The binder covers a surface of helices, short strands and a loop on the target, a restriction system protein Mrr-like N-terminal domain-containing protein. The helical side is rich in charged residues, while the strands and loop expose nonpolar side chains.

Target sequence: MVSSDFNREDIEIAVLRAVIELGEKADIKEIYQRISSHLPKLSQQEVDKVVRWGKESLVQKDELRFNPLGSYDITDSGKLRVKQSSQT

Starting nanobody: QVQLQESGGGLVQAGDSLRLSCTTSGSISGILAVGWFRQAPGEEREFGASITRNGRTEYADSVKGRFTISRDNAKNTVYLQMNSLKAEDTAVYYCAAHVDDYSTPPELKRYWGQGTQVTVSS

This is the structural model for those sequences.
Amino acid sequence: MVSSDFNREDIEIAVLRAVIELGEKADIKEIYQRISSHLPKLSQQEVDKVVRWGKESLVQKDELRFNPLGSYDITDSGKLRVKQSSQT
Amino acid sequence: QVQLQESGGGLVQAGDSLRLSCTTSGSISGILAVGWFRQAPGEEREFGASITRNGRTEYADSVKGRFTISRDNAKNTVYLQMNSLKAEDTAVYYCAAHVDDYSTPPELKRYWGQGTQVTVSS
């Protein structure tokens, strides 16, 4: 069960890290699979909501961009955010 | 579950303008982007332009500065204004939508219109 209590920052960082691990460009299915493998306690529906909420929030912040060929590409600002989060 | 209807194609002279329309219907709440692709005879379908739900536009280099994509949300319609048309713009133009249909696991679906012919004679 995905609740409204999920920390948005943690969700966003998890999605950004998944895209970096996938070569800085990934479709939504690839992102789902990577997050599912990193968070095995989450159900399929919970992972689905994390991926959908995360990518939408990150696109709004210009930390991911939707590529017209169907992938999500990480931006320089998204990469910087992940780098800063791992320094704390 | 998403239907796309193109209109506005035709035969024009080089240097002319033409406006294409793409009206979306059906389960449109999941549409993330609507765009235009084109295919000349014997060639692969290539990206032309797109507009995302939040208004971000993208253009292929071959059409930048000549084509403008825009959206009228009240009519569920995306427009492609094509100016300074060249013979190499001759193609079938397809409207396409990327859609999140909320399937699990997630996968974006792409829906296509039937296409509209644009022919630019010199």

Residues are numbered sequentially along each chain, not by an antibody scheme. At the start, the binder's CDR3 lies across target Ile28, Lys29, Tyr32, Gln44 and Arg52, while residues from the CDRs and framework gather around target Phe66, Pro68 and Leu69. All structures and outcomes here are computed, and none comes from a measurement.

## Trial 1: positions 107 and 108

With glutamate 107 to asparagine and leucine 108 to valine, both in CDR3, the modelled complex seems more tightly bound. Binder Glu107 rests against target Lys29, whereas Asn107 only grazes target Ile28. Val108 keeps the leucine's contact with target Ile28 but not with Phe66.

Elsewhere, binder Leu32 meets target Phe66, binder His98 meets target Gly70, and binder Arg53 nears the like-charged target Lys55. The shorter side chains may let neighbouring loops settle, though neither can be credited alone. Both are carried forward.

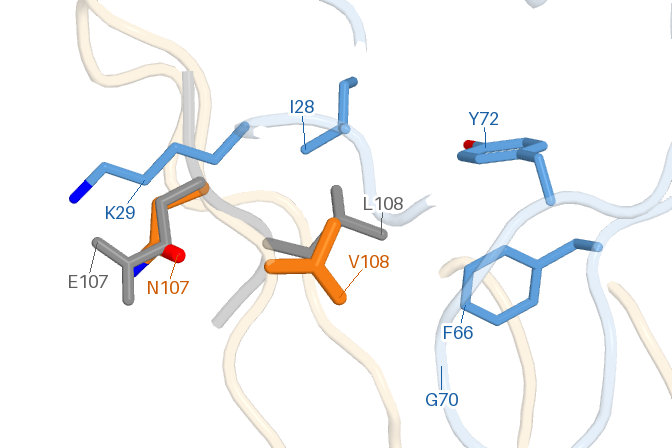
Glutamate 107 to asparagine and leucine 108 to valine, with old side chains in gray, new ones in orange, and target residues including Ile28, Lys29 and Phe66 in blue. Throughout, dashed lines are the polar contacts of just the one model drawn; the text counts only contacts that most of the models share.

## Trial 2: positions 52 and 106

Changing threonine 52 to arginine in CDR2 and proline 106 to lysine in CDR3 is predicted to hurt binding badly. Binder Thr52 just brushes target Phe66, while its replacement hydrogen-bonds to target Gln33. Binder Pro106 sits on target Ile28 and Tyr32, while the lysine lies along target Tyr32, Gln44 and Asp48. The nanobody docks differently, suggesting that the previous arrangement cannot house one or both long, positive side chains. Neither is kept.

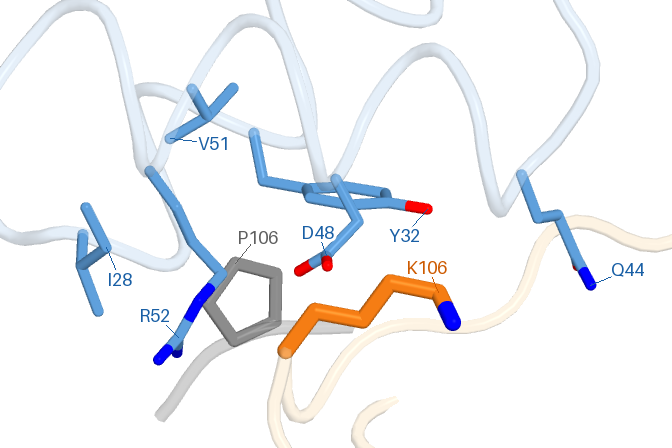
Proline 106 to lysine, with target Ile28, Tyr32, Gln44 and Asp48.

## Trial 3: position 33

Predicted affinity improves after alanine 33 to serine in CDR1. Both residues lie against target Phe66, so the contacts do not explain the gain. Serine adds a hydroxyl while staying small, which may suit the space beside the aromatic ring. Ser33 joins the best design so far.

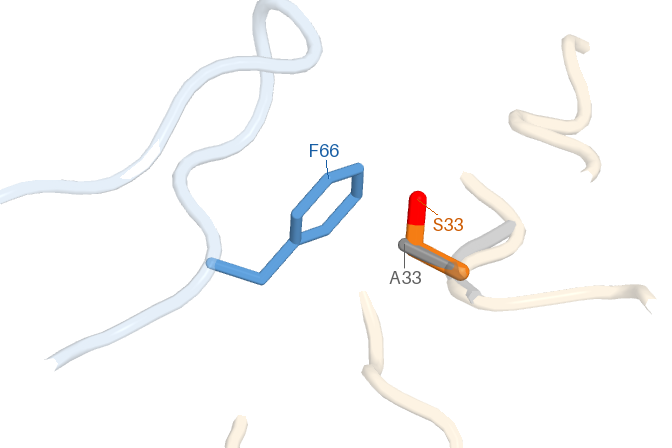
Alanine 33 to serine, beside target Phe66.

## Trial 4: position 106

Following proline 106 to methionine, the target is expected to be bound far more weakly than by the best design so far. Methionine retains the contacts with target Ile28 and Tyr32 and extends to Val51 and Arg52. Binder Asp100 gains a salt bridge to target Lys55 but also approaches the negative target Glu56.

Proline restricts the backbone, so a plausible reading is that the added reach cannot make up for a less well shaped CDR3. Pro106 stays.

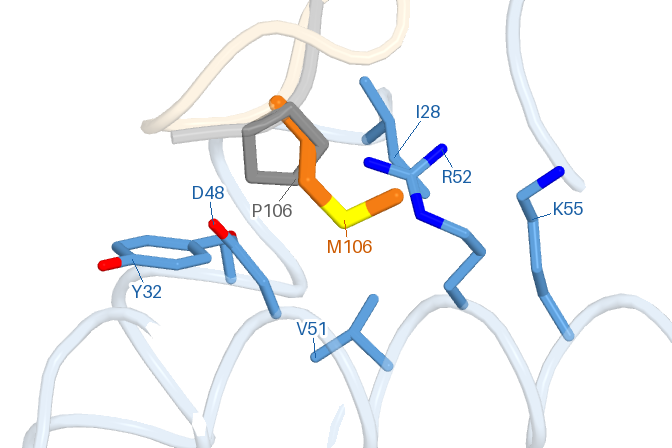
Proline 106 to methionine, among target Ile28, Tyr32, Val51 and Arg52.

## Trial 5: positions 50 and 105

With serine 50 to tyrosine in CDR2 and proline 105 to glycine in CDR3, the predicted complex seems far more loosely bound. Beforehand, binder Ser50 touches target Pro68 and binder Pro105 touches target Tyr32. Afterwards the nanobody cannot be placed reliably, leaving no new contacts to interpret. Tyrosine could crowd the target loop, or glycine could slacken CDR3. Both are dropped.

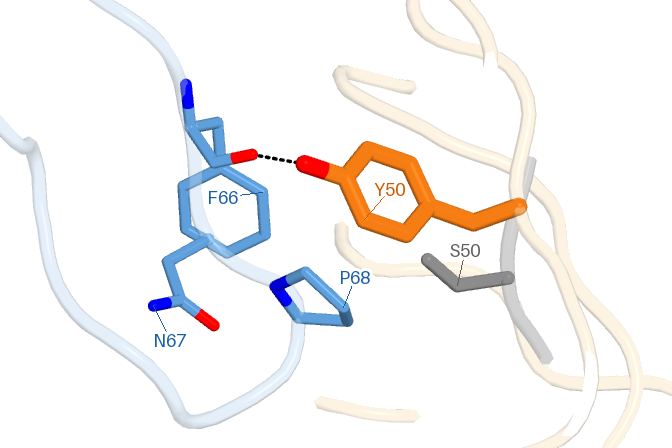
Serine 50 to tyrosine, with target Phe66, Asn67 and Pro68.

## Trial 6: positions 50 and 100

The pairing of serine 50 to methionine with aspartate 100 to glutamate, in CDR3, seems to help predicted binding. Met50 covers target Asn67 as well as Pro68. Glu100 keeps the aspartate's salt bridge to target Arg52, adds one to target Lys55 and leans on target Ile28, probably thanks to its extra methylene.

Binder Arg56 now hydrogen-bonds to the backbone of target Phe66, and the backbone of binder Asp101 to target Arg52. Binder Thr104 trades target Asp48 for Tyr32, and binder His98 leaves target Leu69. Both substitutions are carried forward, with their separate shares unknown.

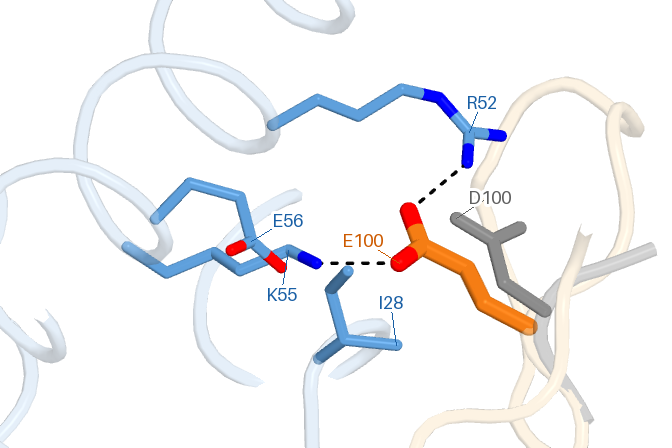
Aspartate 100 to glutamate, with target Ile28, Arg52 and Lys55.

## Trial 7: positions 104 and 105

Computed affinity is reduced after threonine 104 to glycine and proline 105 to tyrosine. Binder Thr104 lies against target Tyr32 and Gln44, but glycine finds no lasting contact. Tyr105 keeps the proline's contact with target Tyr32 and gives up Lys29. The backbone of binder Ser103 also loses its hydrogen bond to target Arg52, suggesting that this stretch of CDR3 shifts. The pair is discarded.

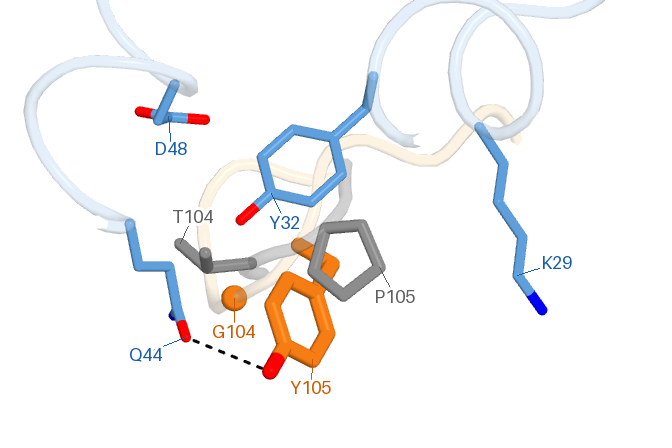
Threonine 104 to glycine and proline 105 to tyrosine, with target Lys29, Tyr32 and Gln44.

## Trial 8: position 104

Following threonine 104 to glycine alone, the target is predicted to be bound about as well as by the best design so far. The threonine's contacts with target Tyr32 and Gln44 disappear, but the Gly104 backbone takes over from binder Ser103 in hydrogen-bonding to target Arg52.

Binder Tyr102 also meets that arginine, and binder Pro106 reaches target Asp48 and Val51, while binder Pro105 leaves target Lys29. The loop appears to compensate for the missing side chain. Thr104 is retained.

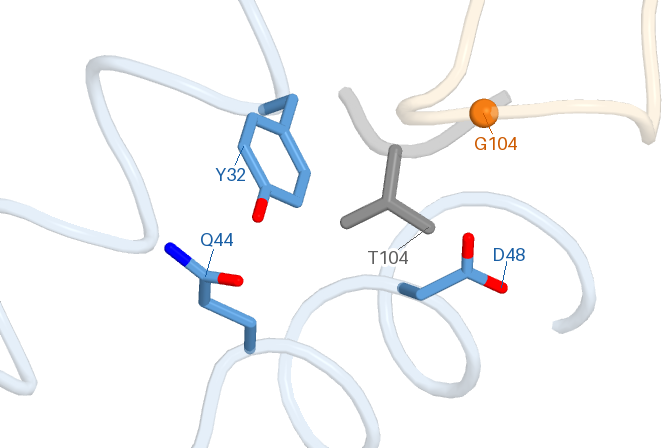
Threonine 104 to glycine, near target Tyr32, Gln44 and Asp48.

## Trial 9: positions 58 and 103

Changing glutamate 58 to glutamine in CDR2 and serine 103 to threonine in CDR3 seems not to matter for modelled binding. Gln58 exchanges contact with target Pro68 for a hydrogen bond to the backbone of target Phe66. Binder Arg56 loses its own bond to that backbone and forms a salt bridge with target Asp62, perhaps an even trade. Thr103 bonds to target Arg52 through its backbone, just as serine does. Neither is adopted.

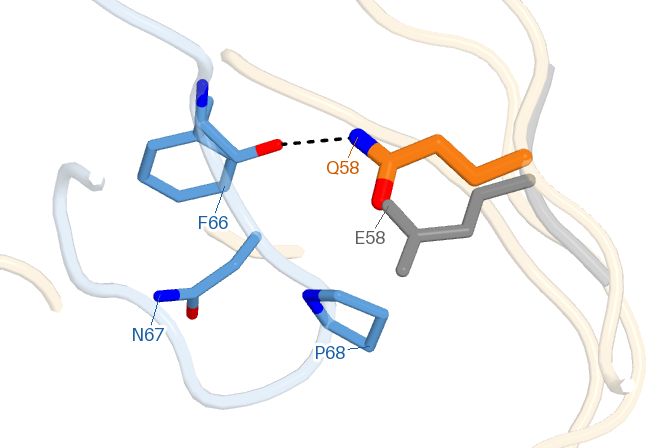
Glutamate 58 to glutamine, beside target Phe66, Asn67 and Pro68.

## Trial 10: position 105

Predicted affinity falls after proline 105 to tyrosine alone. The proline touches target Lys29 and Tyr32, the tyrosine only Lys29. Although binder Tyr102 comes to rest on target Arg52, that arginine loses its salt bridge with binder Glu100 and its hydrogen bonds with the backbone of binder Asp101 and Ser103.

Pro105 stays, and it probably holds CDR3 in the shape these bonds need. The result also points to tyrosine as the likelier cause of the loss in trial 7.

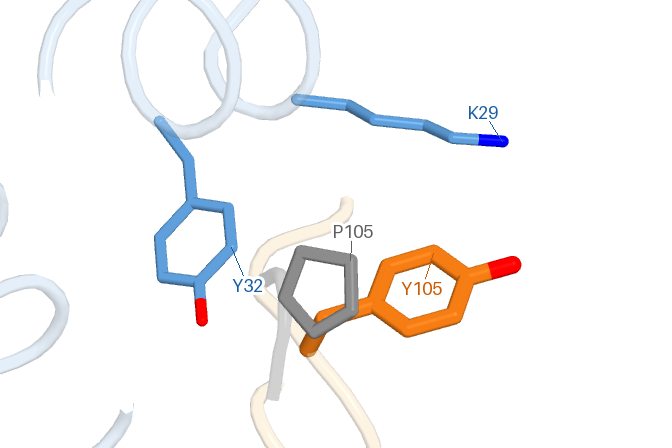
Proline 105 to tyrosine, with target Lys29 and Tyr32.

## Trial 11: positions 105 and 106

Following proline 105 to glutamine and proline 106 to tryptophan, the target is expected to be bound less well than by the best design so far. Gln105 leaves target Tyr32 and only skims Lys29. Trp106 spreads over target Ile28, Lys29, Tyr32, Asp48 and Val51 and hydrogen-bonds to Asp48, but lacks the proline's contact with target Arg52.

Binder Glu100, Asp101 and Ser103 again lose their bonds to that arginine, which may outweigh the broader packing. Both prolines remain.

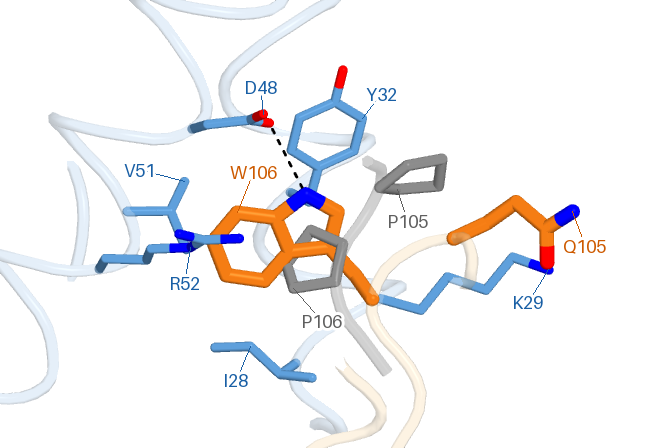
Proline 105 to glutamine and proline 106 to tryptophan, with target Lys29, Tyr32, Asp48 and Arg52.

## Trial 12: positions 33 and 101

With serine 33 to valine and aspartate 101 to threonine, the computed complex seems much more loosely bound. Val33 still touches target Phe66, and the Thr101 backbone still bonds to target Arg52, so the contacts leave the drop unexplained. Both new side chains branch close to the backbone, and either might strain its loop. Neither is carried forward.

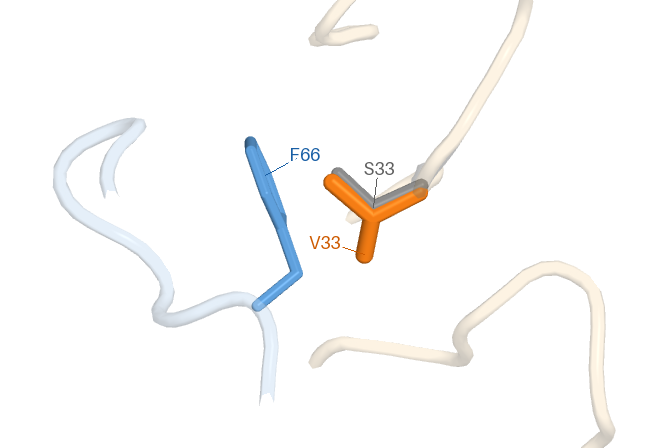
Serine 33 to valine, beside target Phe66.

## Trial 13: positions 32 and 105

Leucine 32 to phenylalanine in CDR1, together with proline 105 to glycine, is predicted to hurt binding severely. Binder Phe32 keeps the leucine's contact with target Phe66 and adds target Tyr72. Gly105 leaves target Lys29 and Tyr32 and merely brushes Gln44 and Asp48.

Binder Glu100 now hydrogen-bonds to target Tyr72 and binder Tyr102 touches target Arg52, but the arginine's bonds to binder Glu100, Asp101 and Ser103 are gone. This resembles other replacements of Pro105, although the phenylalanine may contribute. Both are dropped.

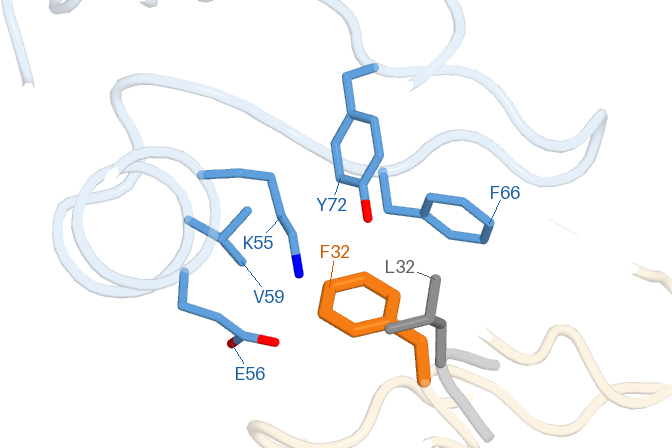
Leucine 32 to phenylalanine, with target Val59, Phe66 and Tyr72.

## Trial 14: position 53

Modelled affinity is essentially unchanged after arginine 53 to histidine in CDR2. Binder Arg53 forms a salt bridge with target Glu56 but sits near the positive target Lys55. Histidine rests against the same glutamate and hydrogen-bonds to it. Giving up an attraction and a repulsion together may roughly balance out. Arg53 is retained.

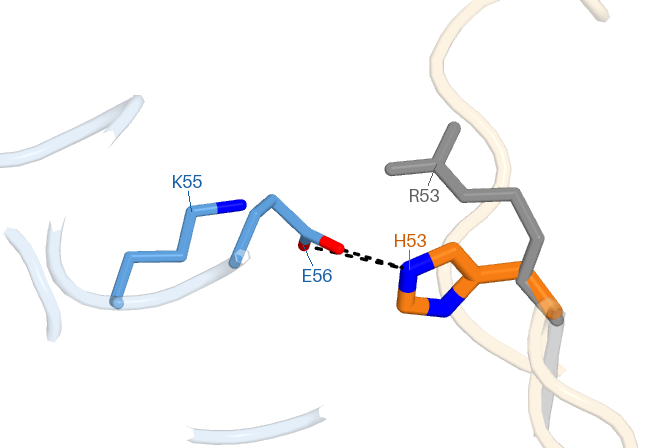
Arginine 53 to histidine, near target Lys55 and Glu56.

## Trial 15: position 98

Following histidine 98 to leucine in CDR3, the target is predicted to be bound far less well than by the best design so far. Binder His98 spans target Phe66 and Gly70, whereas leucine touches only Phe66. Binder Val108, by now in contact with that phenylalanine, loses it, while binder Glu100 gains packing against target Arg52. The flat, polar ring may organize this region in a way that a branched aliphatic chain cannot. His98 stays.

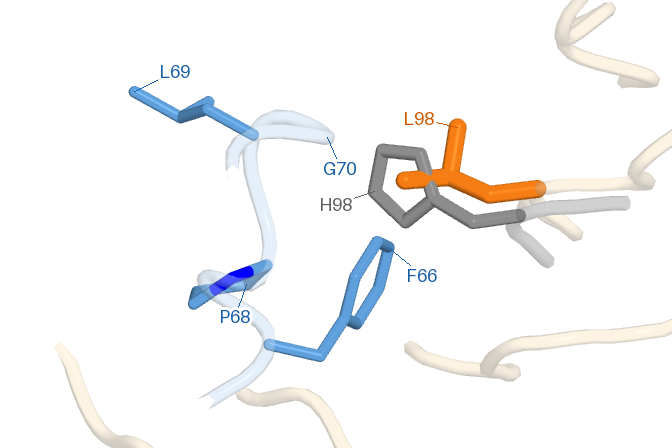
Histidine 98 to leucine, with target Phe66, Leu69 and Gly70.

## Trial 16: positions 58 and 106

With glutamate 58 to tyrosine and proline 106 to glutamine, the modelled complex seems more loosely bound. Tyr58 extends from target Pro68 onto Asn67 and Phe66, replacing binder Arg56 as partner to the Phe66 backbone. Gln106 keeps target Ile28 and Arg52, loses Tyr32 and hydrogen-bonds to Asp48, while binder Asn107 meets target Lys29.

Binder Glu100 and Asp101 lose their bonds to target Arg52, plausibly because the proline is gone, though the two substitutions are not separated. Neither is kept.

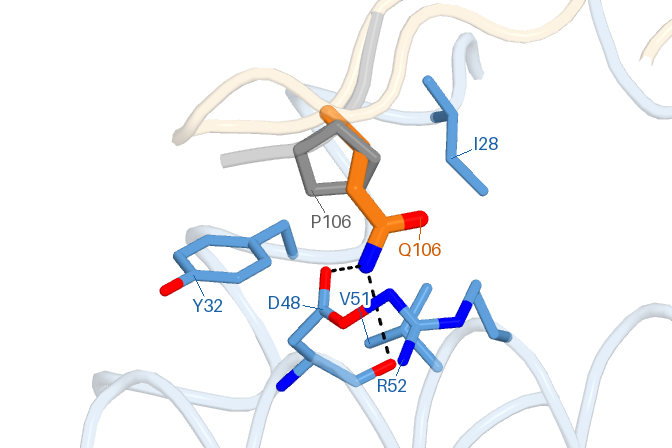
Proline 106 to glutamine, among target Ile28, Tyr32, Asp48 and Arg52.

## What the target wants from a binder

The best design overall comes from trial 6 and is predicted to bind far better than the start, with a confidently modelled interface. It carries alanine 33 to serine, serine 50 to methionine, aspartate 100 to glutamate, glutamate 107 to asparagine and leucine 108 to valine.

Final sequence: QVQLQESGGGLVQAGDSLRLSCTTSGSISGILSVGWFRQAPGEEREFGAMITRNGRTEYADSVKGRFTISRDNAKNTVYLQMNSLKAEDTAVYYCAAHVEDYSTPPNVKRYWGQGTQVTVSS

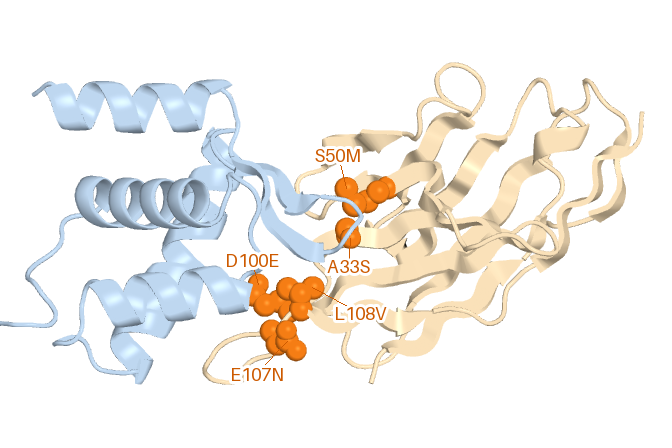
The whole final complex, with the target in pale blue, the binder in pale orange and the side chains that differ from the start as orange spheres.

On the helical side, the predictions favor a firmly shaped CDR3 around target Arg52. Binder Glu100 pairs with target Arg52 and Lys55, the backbone at binder positions 101 and 103 bonds to the arginine, and binder Pro105 and Pro106 sit against target Tyr32. Around target Phe66 and Pro68, they favor a small serine at binder position 33 and a histidine ring at 98, accompanied by nonpolar Leu32, Met50 and Val108. Support for Met50, Glu100, Asn107 and Val108 comes only from paired substitutions.

The predictions tolerate binder His53, Gly104, or Gln58 with Thr103, without gain. They argue against leucine at 98 and against replacing either CDR3 proline, since every design lacking one fares worse. They also disfavor larger side chains that cover more surface at the expense of the bonds to target Arg52.